Designing a nanobody against Enterococcus Hfq

Target, the RNA chaperone Hfq from Enterococcus: MENRTTERQKAFRPKRPVKRMPNQRELLERKKGQLVKVAFLDGKMVTGTLLEIGKYECLLAVKEKEQPVIVYKHAIKYLY

Starting nanobody, numbered sequentially along its chain: QVQLQESGGGLVQPGGSLRLSCAASGSGETFDSMGWYRQDPGKGRELVALITFLGQTAYAGSVKGRFTISRDNAKNTVYLEMSSLKPEDTAVYYCNAAVEVSVDKLGSFWGQGTQVTVSS

The two are predicted to dock like this:
């Protein structure tokens, strides 16, 4: 009842875009170029700049390392 | 307090060049990364280019080969050399600088933006 009638009538007037929950890939893409903290499944944490995002891995620039570190996505517990 | 000041924007013809500069002042932070983002009216902000303290870079695919980012760590200044400019590059360009302020705290700072307009 409500969804059928209300949705058609509401499509006639402008409204603010409804923010949907981004998926994991969208969240990670939003972090590209930003300084992040990465927590690994083994309990280690690393801070670095997210340079590139591949299918299975990321490139992370760590301040003390002259070469980017390859970080495999499946080893990540969380990042922020 | 950190302040970022952009300069170098303006109006250019297609195929033209501009050089953006952004100087960081304030608390004397050494930034882990500095970069440029851009935003069209009514759209989200997108990464254009970034450069780390050690000079590692990343670019948006749409600007590779045309834009070059560099930094002067002694001056806490980042530059964006823009060439072969297209109307699609028209946007407000924002400088960004980021640093780890403590073990669990990351700082991110933004400039006020500089307009780049590519039009005949």
């Amino acid at each position: 009842m409500e969804n059928r009638t209300t949705e058609r009538q509401k499509a006639f007037r402008p409204k603010r875009p409804v923010k949907r929950m981004p998926n994991q890939r969208e969240l990670l893409e939003r972090k590209k170029g930003q300084l992040v903290k990465v927590a690994f499944l083994d309990g280690k944490m690393v801070t670095g700049t997210l340079l590139e995002i591949g299918k299975y891995e990321c490139l992370l620039a760590v301040k003390e390392k002259e070469q980017p570190v390859i970080v495999y996505k499946h080893a990540i517990k969380y990042l922020y | 307090q950190v302040q970022l000041q952009e300069s170098g924007g303006g109006l250019v013809q297609p195929g033209g060049s501009l050089r953006l500069s952004c100087a960081a002042s304030g608390s004397g932070e050494t930034f882990d990364s500095m970069g440029w983002y851009r935003q069209d009216p009514g759209k989200g902000r997108e990464l254009v280019a970034l450069i780390t303290f050690l000079g590692q870079t990343a670019y948006a695919g749409s600007v590779k080969g045309r834009f070059t980012i560099s930094r002067d760590n002694a001056k806490n200044t980042v530059y964006l050399e823009m060439s072969s400019l297209k109307p699609e590059d028209t946007a407000v360009y924002y400088c960004n600088a980021a640093v780890e302020v403590s073990v669990d705290k990351l700082g991110s700072f933004w400039g006020q933006g500089t307009q780049v307009t590519v039009s005949s």

All structures and outcomes here are computed, with each effect judged by comparing predicted interfaces rather than by experiment.

Candidate 1. Does D32Y/L54A bring stronger predicted binding than the starting design? Result: no, it weakens. Originally, binder D32 in CDR1 packs on target L35 and forms a salt bridge with K63, while binder L54 in CDR2 rests on target E66. The variant has no reliable pose, and either change could be responsible. The starting design remains the current lead.

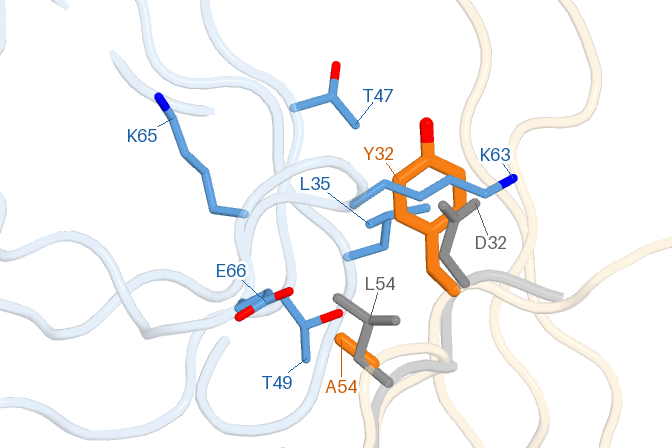
D32Y/L54A near target L35, K63 and E66, with old side chains gray, new ones orange and target residues blue. Dashes in these pictures mark polar contacts in a single prediction; the text counts only contacts that most of the models share.

Candidate 2. True or false: D32V alone is predicted to favor binding. Result: false; it strongly disfavors it. The model cannot place this variant with confidence. Valine is nonpolar and branches close to the backbone, so it may fit poorly where aspartate offers a compact polar tip to target K63.

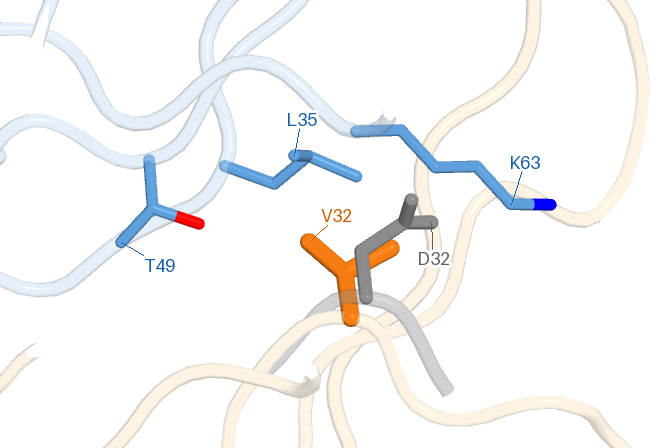
D32V with target L35, T49 and K63.

Candidate 3. How does D32T/L106G look for predicted binding? Result: very poor; it deteriorates sharply. Threonine shares valine's branching, and glycine removes the CDR3 side chain that covers target L35, V36 and K37. Both could hurt, but no dependable pose emerges.

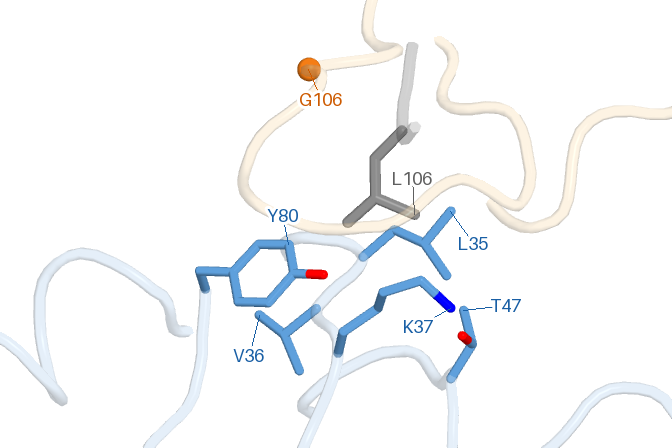
L106G, laid onto the earlier design's pose, with target L35, V36 and K37.

Candidate 4. Is the L50F/E100L variant expected to hold the target more tightly? Result: seemingly not; its grip loosens. Binder L50 in CDR2 lies on target G33 and T49, where a ring may be too bulky. Leucine cannot make the salt bridge to target K37 or the hydrogen bond to T47 that CDR3's E100 provides. The new pose is uncertain, so these are inferences.

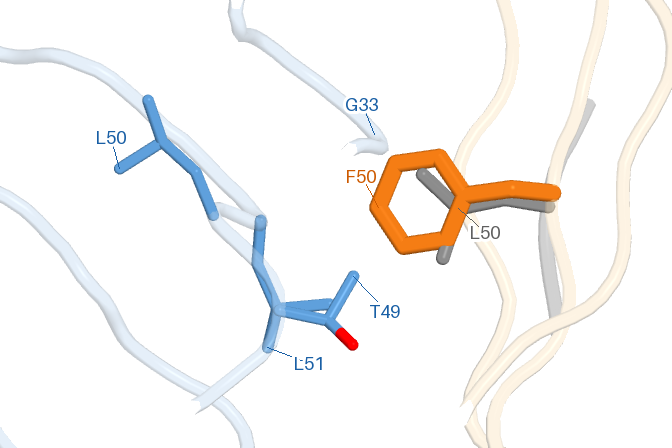
L50F with target G33, T49 and L51.

Candidate 5. Does L50N/A58L/A98I strengthen modelled binding? Result: no, it weakens greatly. Position 50 turns polar, and two alanines grow: binder A58 (CDR2), which meets target L51, and binder A98 (CDR3), which meets target L35. Crowding is plausible, though no trustworthy pose confirms it.

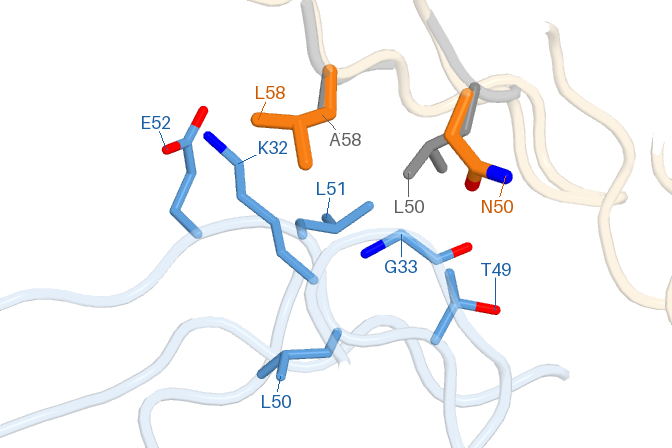
L50N/A58L, laid onto the earlier design's pose, with target G33, T49 and L51.

Candidate 6. True or false: L54F/Y59H/D104P would favor binding in the model. Result: false; binding is about the same. Binder F54 adds target K65 to its E66 contact, P104 in CDR3 settles against target K37, and H59 in CDR2 only grazes target K32, as tyrosine does. Packing grows at target A61 and L51, but binder V103 loses its backbone hydrogen bond to target K37, perhaps offsetting the gains. The changes are not kept.

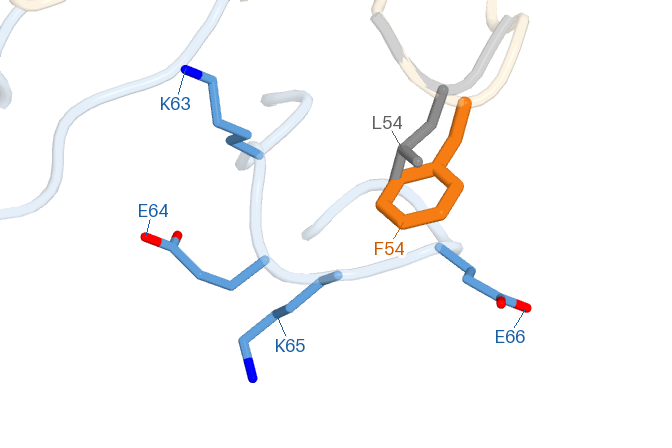
L54F with target K63, K65 and E66.

Candidate 7. How does D32Q/Y59F/A98L look in the prediction? Result: very poor; binding falls steeply. Glutamine is longer than aspartate, and leucine much larger than alanine, so both may crowd target L35. Binder position 59, which scarcely reaches the target, loses a hydroxyl. With the pose unresolved, no single change can be blamed.

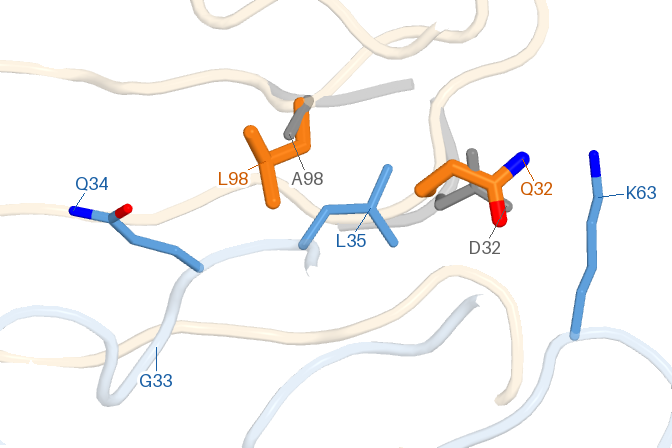
D32Q/A98L, laid onto the earlier design's pose, with target L35 and K63.

Candidate 8. Does the A98L/D104G/L106F variant hold on more tightly in the model? Result: seemingly not; its grip loosens. Two CDR3 side chains that touch target L35 become bulkier, while glycine may make the loop more flexible. Overfilling is a possible cause, but the variant finds no convincing placement.

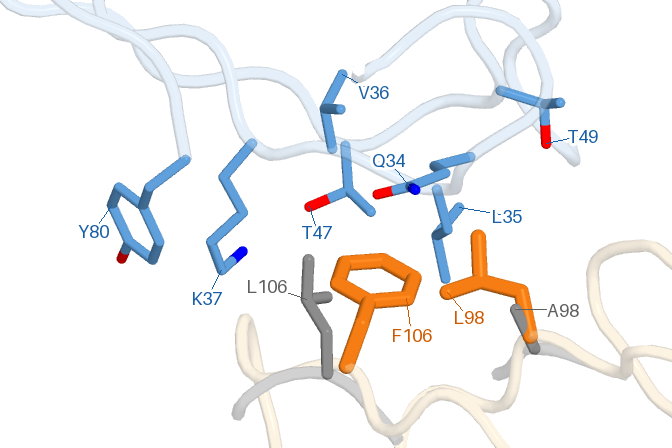
L106F/A98L, laid onto the earlier design's pose, with target L35, V36 and K37.

Candidate 9. Does L54N/Q56Y/E100D bring stronger predicted binding? Result: no; it roughly matches the current lead. Binder N54 trades packing on target E66 for hydrogen bonds to the K63 and K65 backbone. Binder Y56 in CDR2 keeps glutamine's bond to the target E66 backbone and adds packing on L51, Q67 and P68. The shorter binder D100 retains the salt bridge to target K37 but drops the T47 hydrogen bond. The contacts don't explain why these gains bring no advantage, and the lead is unchanged.

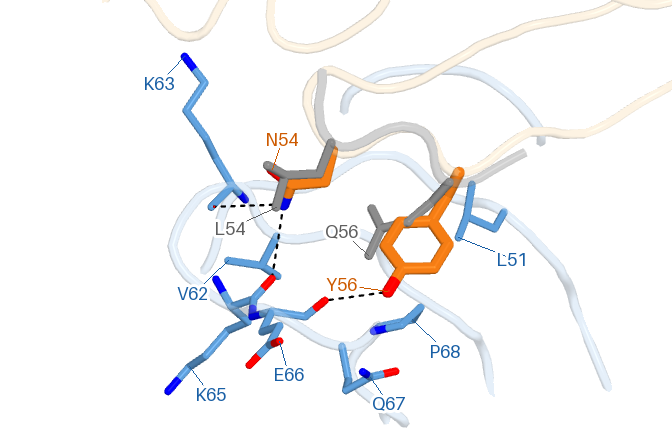
Q56Y/L54N with target L51, K63, K65, E66 and P68.

Candidate 10. True or false: S33V/L54N is predicted to favor binding. Result: true. Binder V33 in CDR1 packs on target T49 as serine does, but its nonpolar surface may suit the threonine methyl better. Binder N54 gives up target E66 and only brushes K65. Neither change is tested alone, so the credit is shared, and this becomes the current lead.

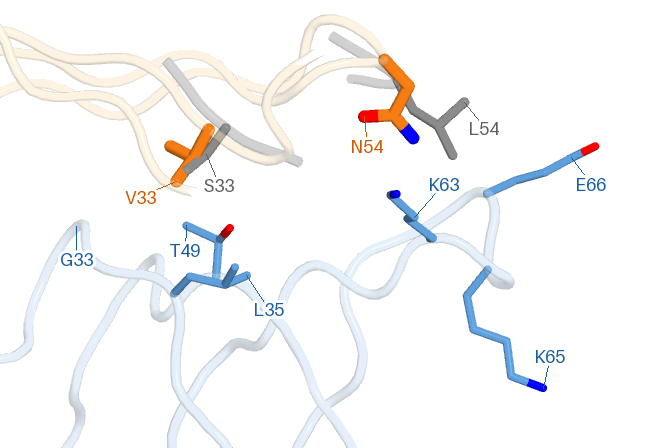
S33V/L54N with target T49, K65 and E66.

Candidate 11. How does N54S/V99D/S102M look for modelled binding? Result: very poor; it deteriorates sharply. In the current lead, binder N54 and the CDR3 residues V99 and S102 make only glancing contact with target K65, L35 and K37, respectively. The variant has no credible pose, and such light contacts don't explain so large a loss.

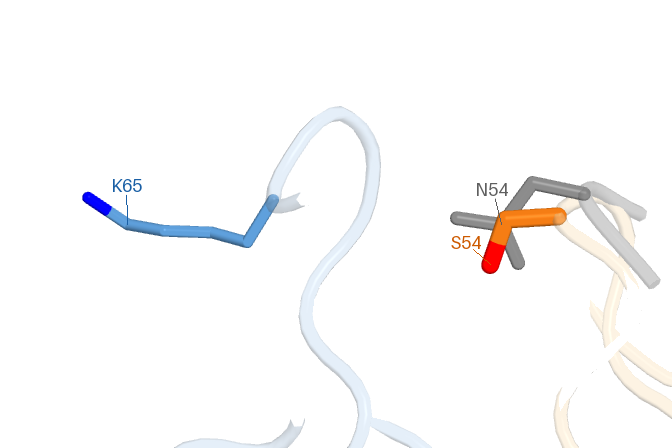
N54S with target K65.

Candidate 12. Is the L106E variant expected to grip more tightly? Result: seemingly not; its hold loosens. Binder E106 gains a salt bridge with target K37 but gives up leucine's packing across L35, V36 and K37. Binder D104 now touches target K37, while binder V103 loses its backbone bond there. An exposed charge pair apparently cannot replace hydrophobic cover of this strand.

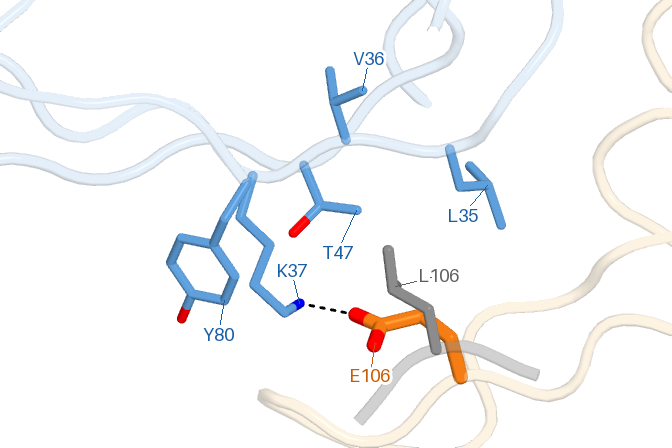
L106E with target L35, V36 and K37.

Candidate 13. Does D32T/T52S strengthen predicted binding? Result: no, it weakens greatly. Binder position 32 again takes a side chain branched near the backbone, and binder T52 in CDR2, which packs on target T49, loses a methyl. The placement is unreliable, and the two effects cannot be separated.

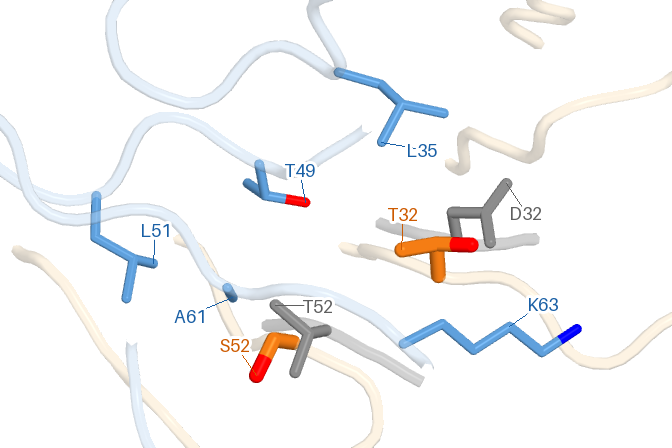
D32T/T52S with target L35, T49 and K63.

Candidate 14. True or false: T30D/Q56N/V103G would favor binding in the model. Result: true. Binder position 30 in CDR1, previously without a steady contact, now makes a backbone hydrogen bond to target K63. Binder N56 keeps target P68 but loses the E66 bond, and binder G103 preserves the backbone bond to target K37. Elsewhere, binder D32 and N54 gain contacts with target K63 and binder T52 reaches target A61, while framework L47 leaves target K32 and G33. Closer engagement of the K63 loop may explain the gain, and all three changes join the current lead.

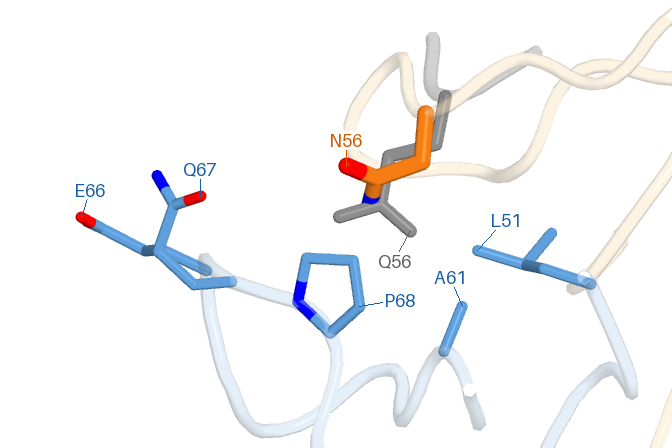
Q56N with target L51, E66 and P68.

Candidate 15. How does L50V look for predicted binding? Result: promising; it improves. Binder V50 keeps target G33 and releases T49, while binder L47 regains target K32, and binder N56 and A58 pack on target L51. A smaller hydrophobic side chain probably lets its neighbors settle closer. The change is carried forward.

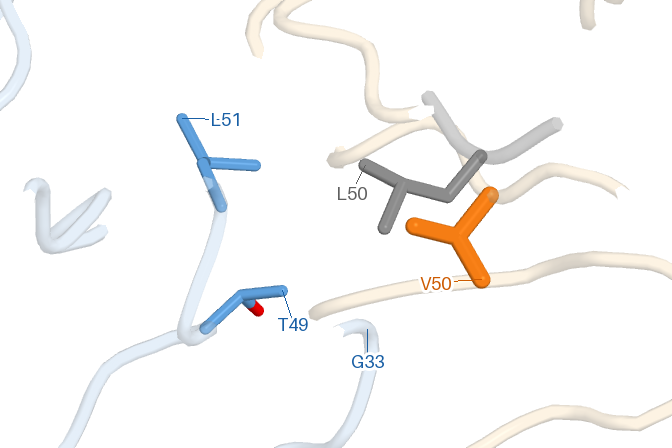
L50V with target G33, T49 and L51.

Candidate 16. Does the Y59H variant hold on more tightly in the model? Result: seemingly not; its grip stays similar. Binder position 59 makes a backbone hydrogen bond to target K32 with either ring, so the side chain likely matters little. Tyrosine stays.

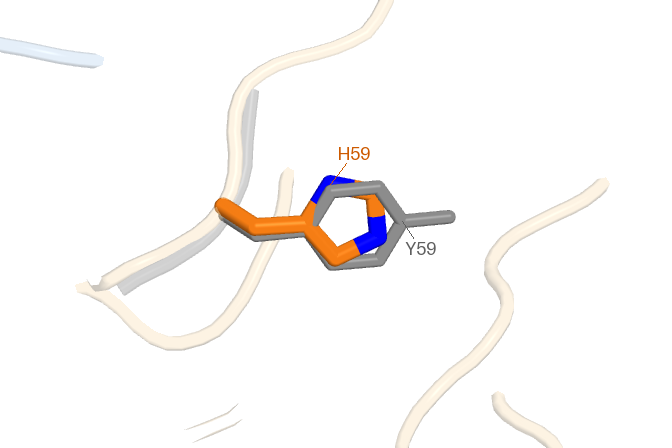
Y59H, with no target residue close enough to be drawn.

Candidate 17. Does L106I bring stronger predicted binding? Result: no; it is on a par with the current lead. Isoleucine covers target L35, V36 and K37 just as leucine does, suggesting that either similarly sized hydrophobe serves. Leucine stays.

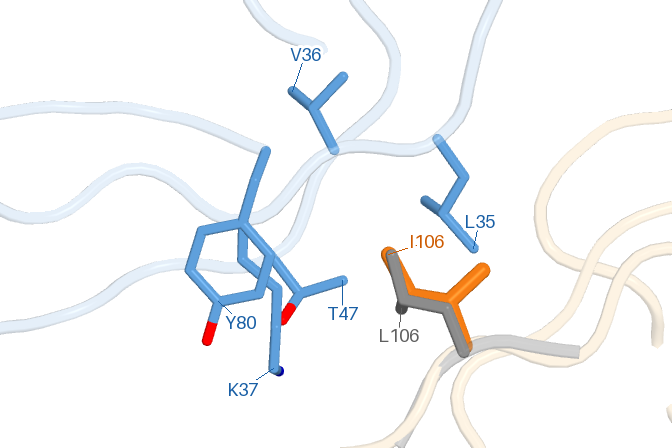
L106I with target L35, V36 and K37.

Candidate 18. True or false: D32N/N56H/E100D is predicted to favor binding. Result: false; binding is essentially unaffected. Binder N32 keeps target L35 but loses K63, including the salt bridge. Binder H56 adds a hydrogen bond to the target E66 backbone, binder D100 keeps glutamate's contacts, and binder D104 gains a backbone bond to target Y80. Aspartate's shape may matter more than its charge at position 32, although the new bonds could mask a loss. The current lead stands.

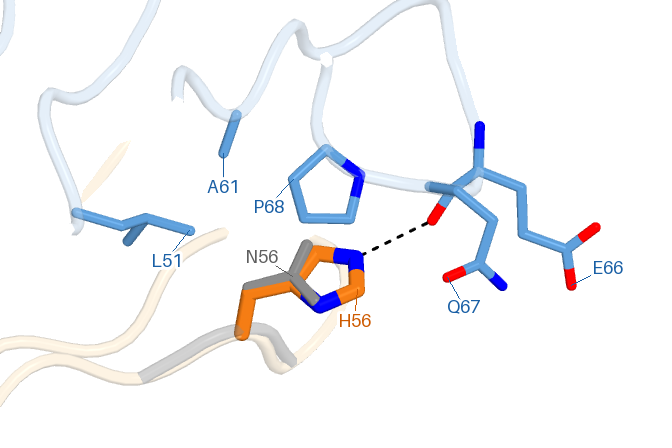
N56H with target L51, E66 and P68.

Candidate 19. How does D30Y/F53D/E100I look in the prediction? Result: poor; binding deteriorates. Binder Y30 loses its bond to target K63, and binder position 53 in CDR2 swaps packing on that lysine for a salt bridge. Binder I100 packs on target L35 and T47 but forfeits the K37 salt bridge and T47 hydrogen bond. Binder D32 and N54 also shed contacts with target K63. These losses seem to outweigh the gains, including a salt bridge from binder K64 to target E52.

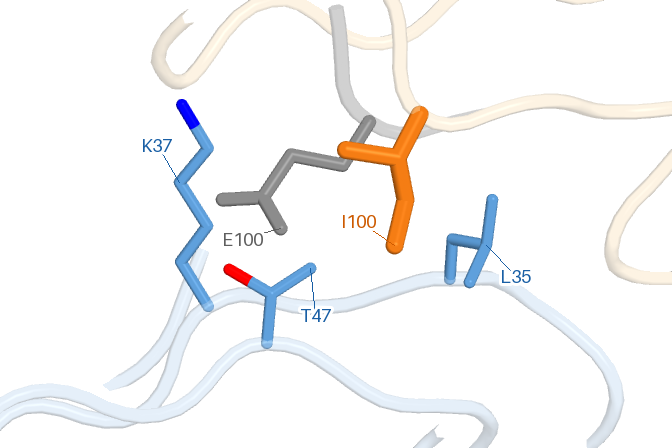
E100I with target L35, K37 and T47.

The best design overall is candidate 15, which carries T30D/S33V/L50V/L54N/Q56N/V103G. It has a confidently modelled interface and is predicted to bind far better than the starting nanobody.

Final sequence: QVQLQESGGGLVQPGGSLRLSCAASGSGEDFDVMGWYRQDPGKGRELVAVITFNGNTAYAGSVKGRFTISRDNAKNTVYLEMSSLKPEDTAVYYCNAAVEVSGDKLGSFWGQGTQVTVSS

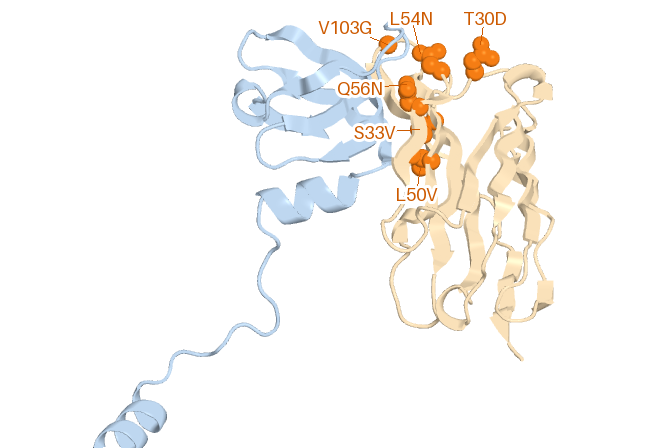
The final complex, with the target pale blue, the binder pale orange and side chains that differ from the start as orange spheres.

Against Hfq, the predictions favor close nonpolar packing on the strands, flanked by polar contacts. Target L35, V36 and K37 suit leucine or isoleucine at binder 106, with alanine retained at 98. Target K37 and T47 suit an acid, glutamate or aspartate, at binder 100. Around target G33, T49 and L51, the favored binder side chains are small: V33, V50, T52 and A58. The target's K63 loop is held by binder D30, D32, F53 and N54, with asparagine apparently tolerated at 32. Binder positions 56 and 59 accept more variety.

The predictions argue most directly against valine at binder 32 and glutamate at 106. On weaker evidence, from combined changes, they also disfavor threonine or larger residues at 32, added bulk at 50, 58 or 98, phenylalanine or asparagine at 50, glycine or phenylalanine at 106, and a hydrophobe in place of the acid at 100.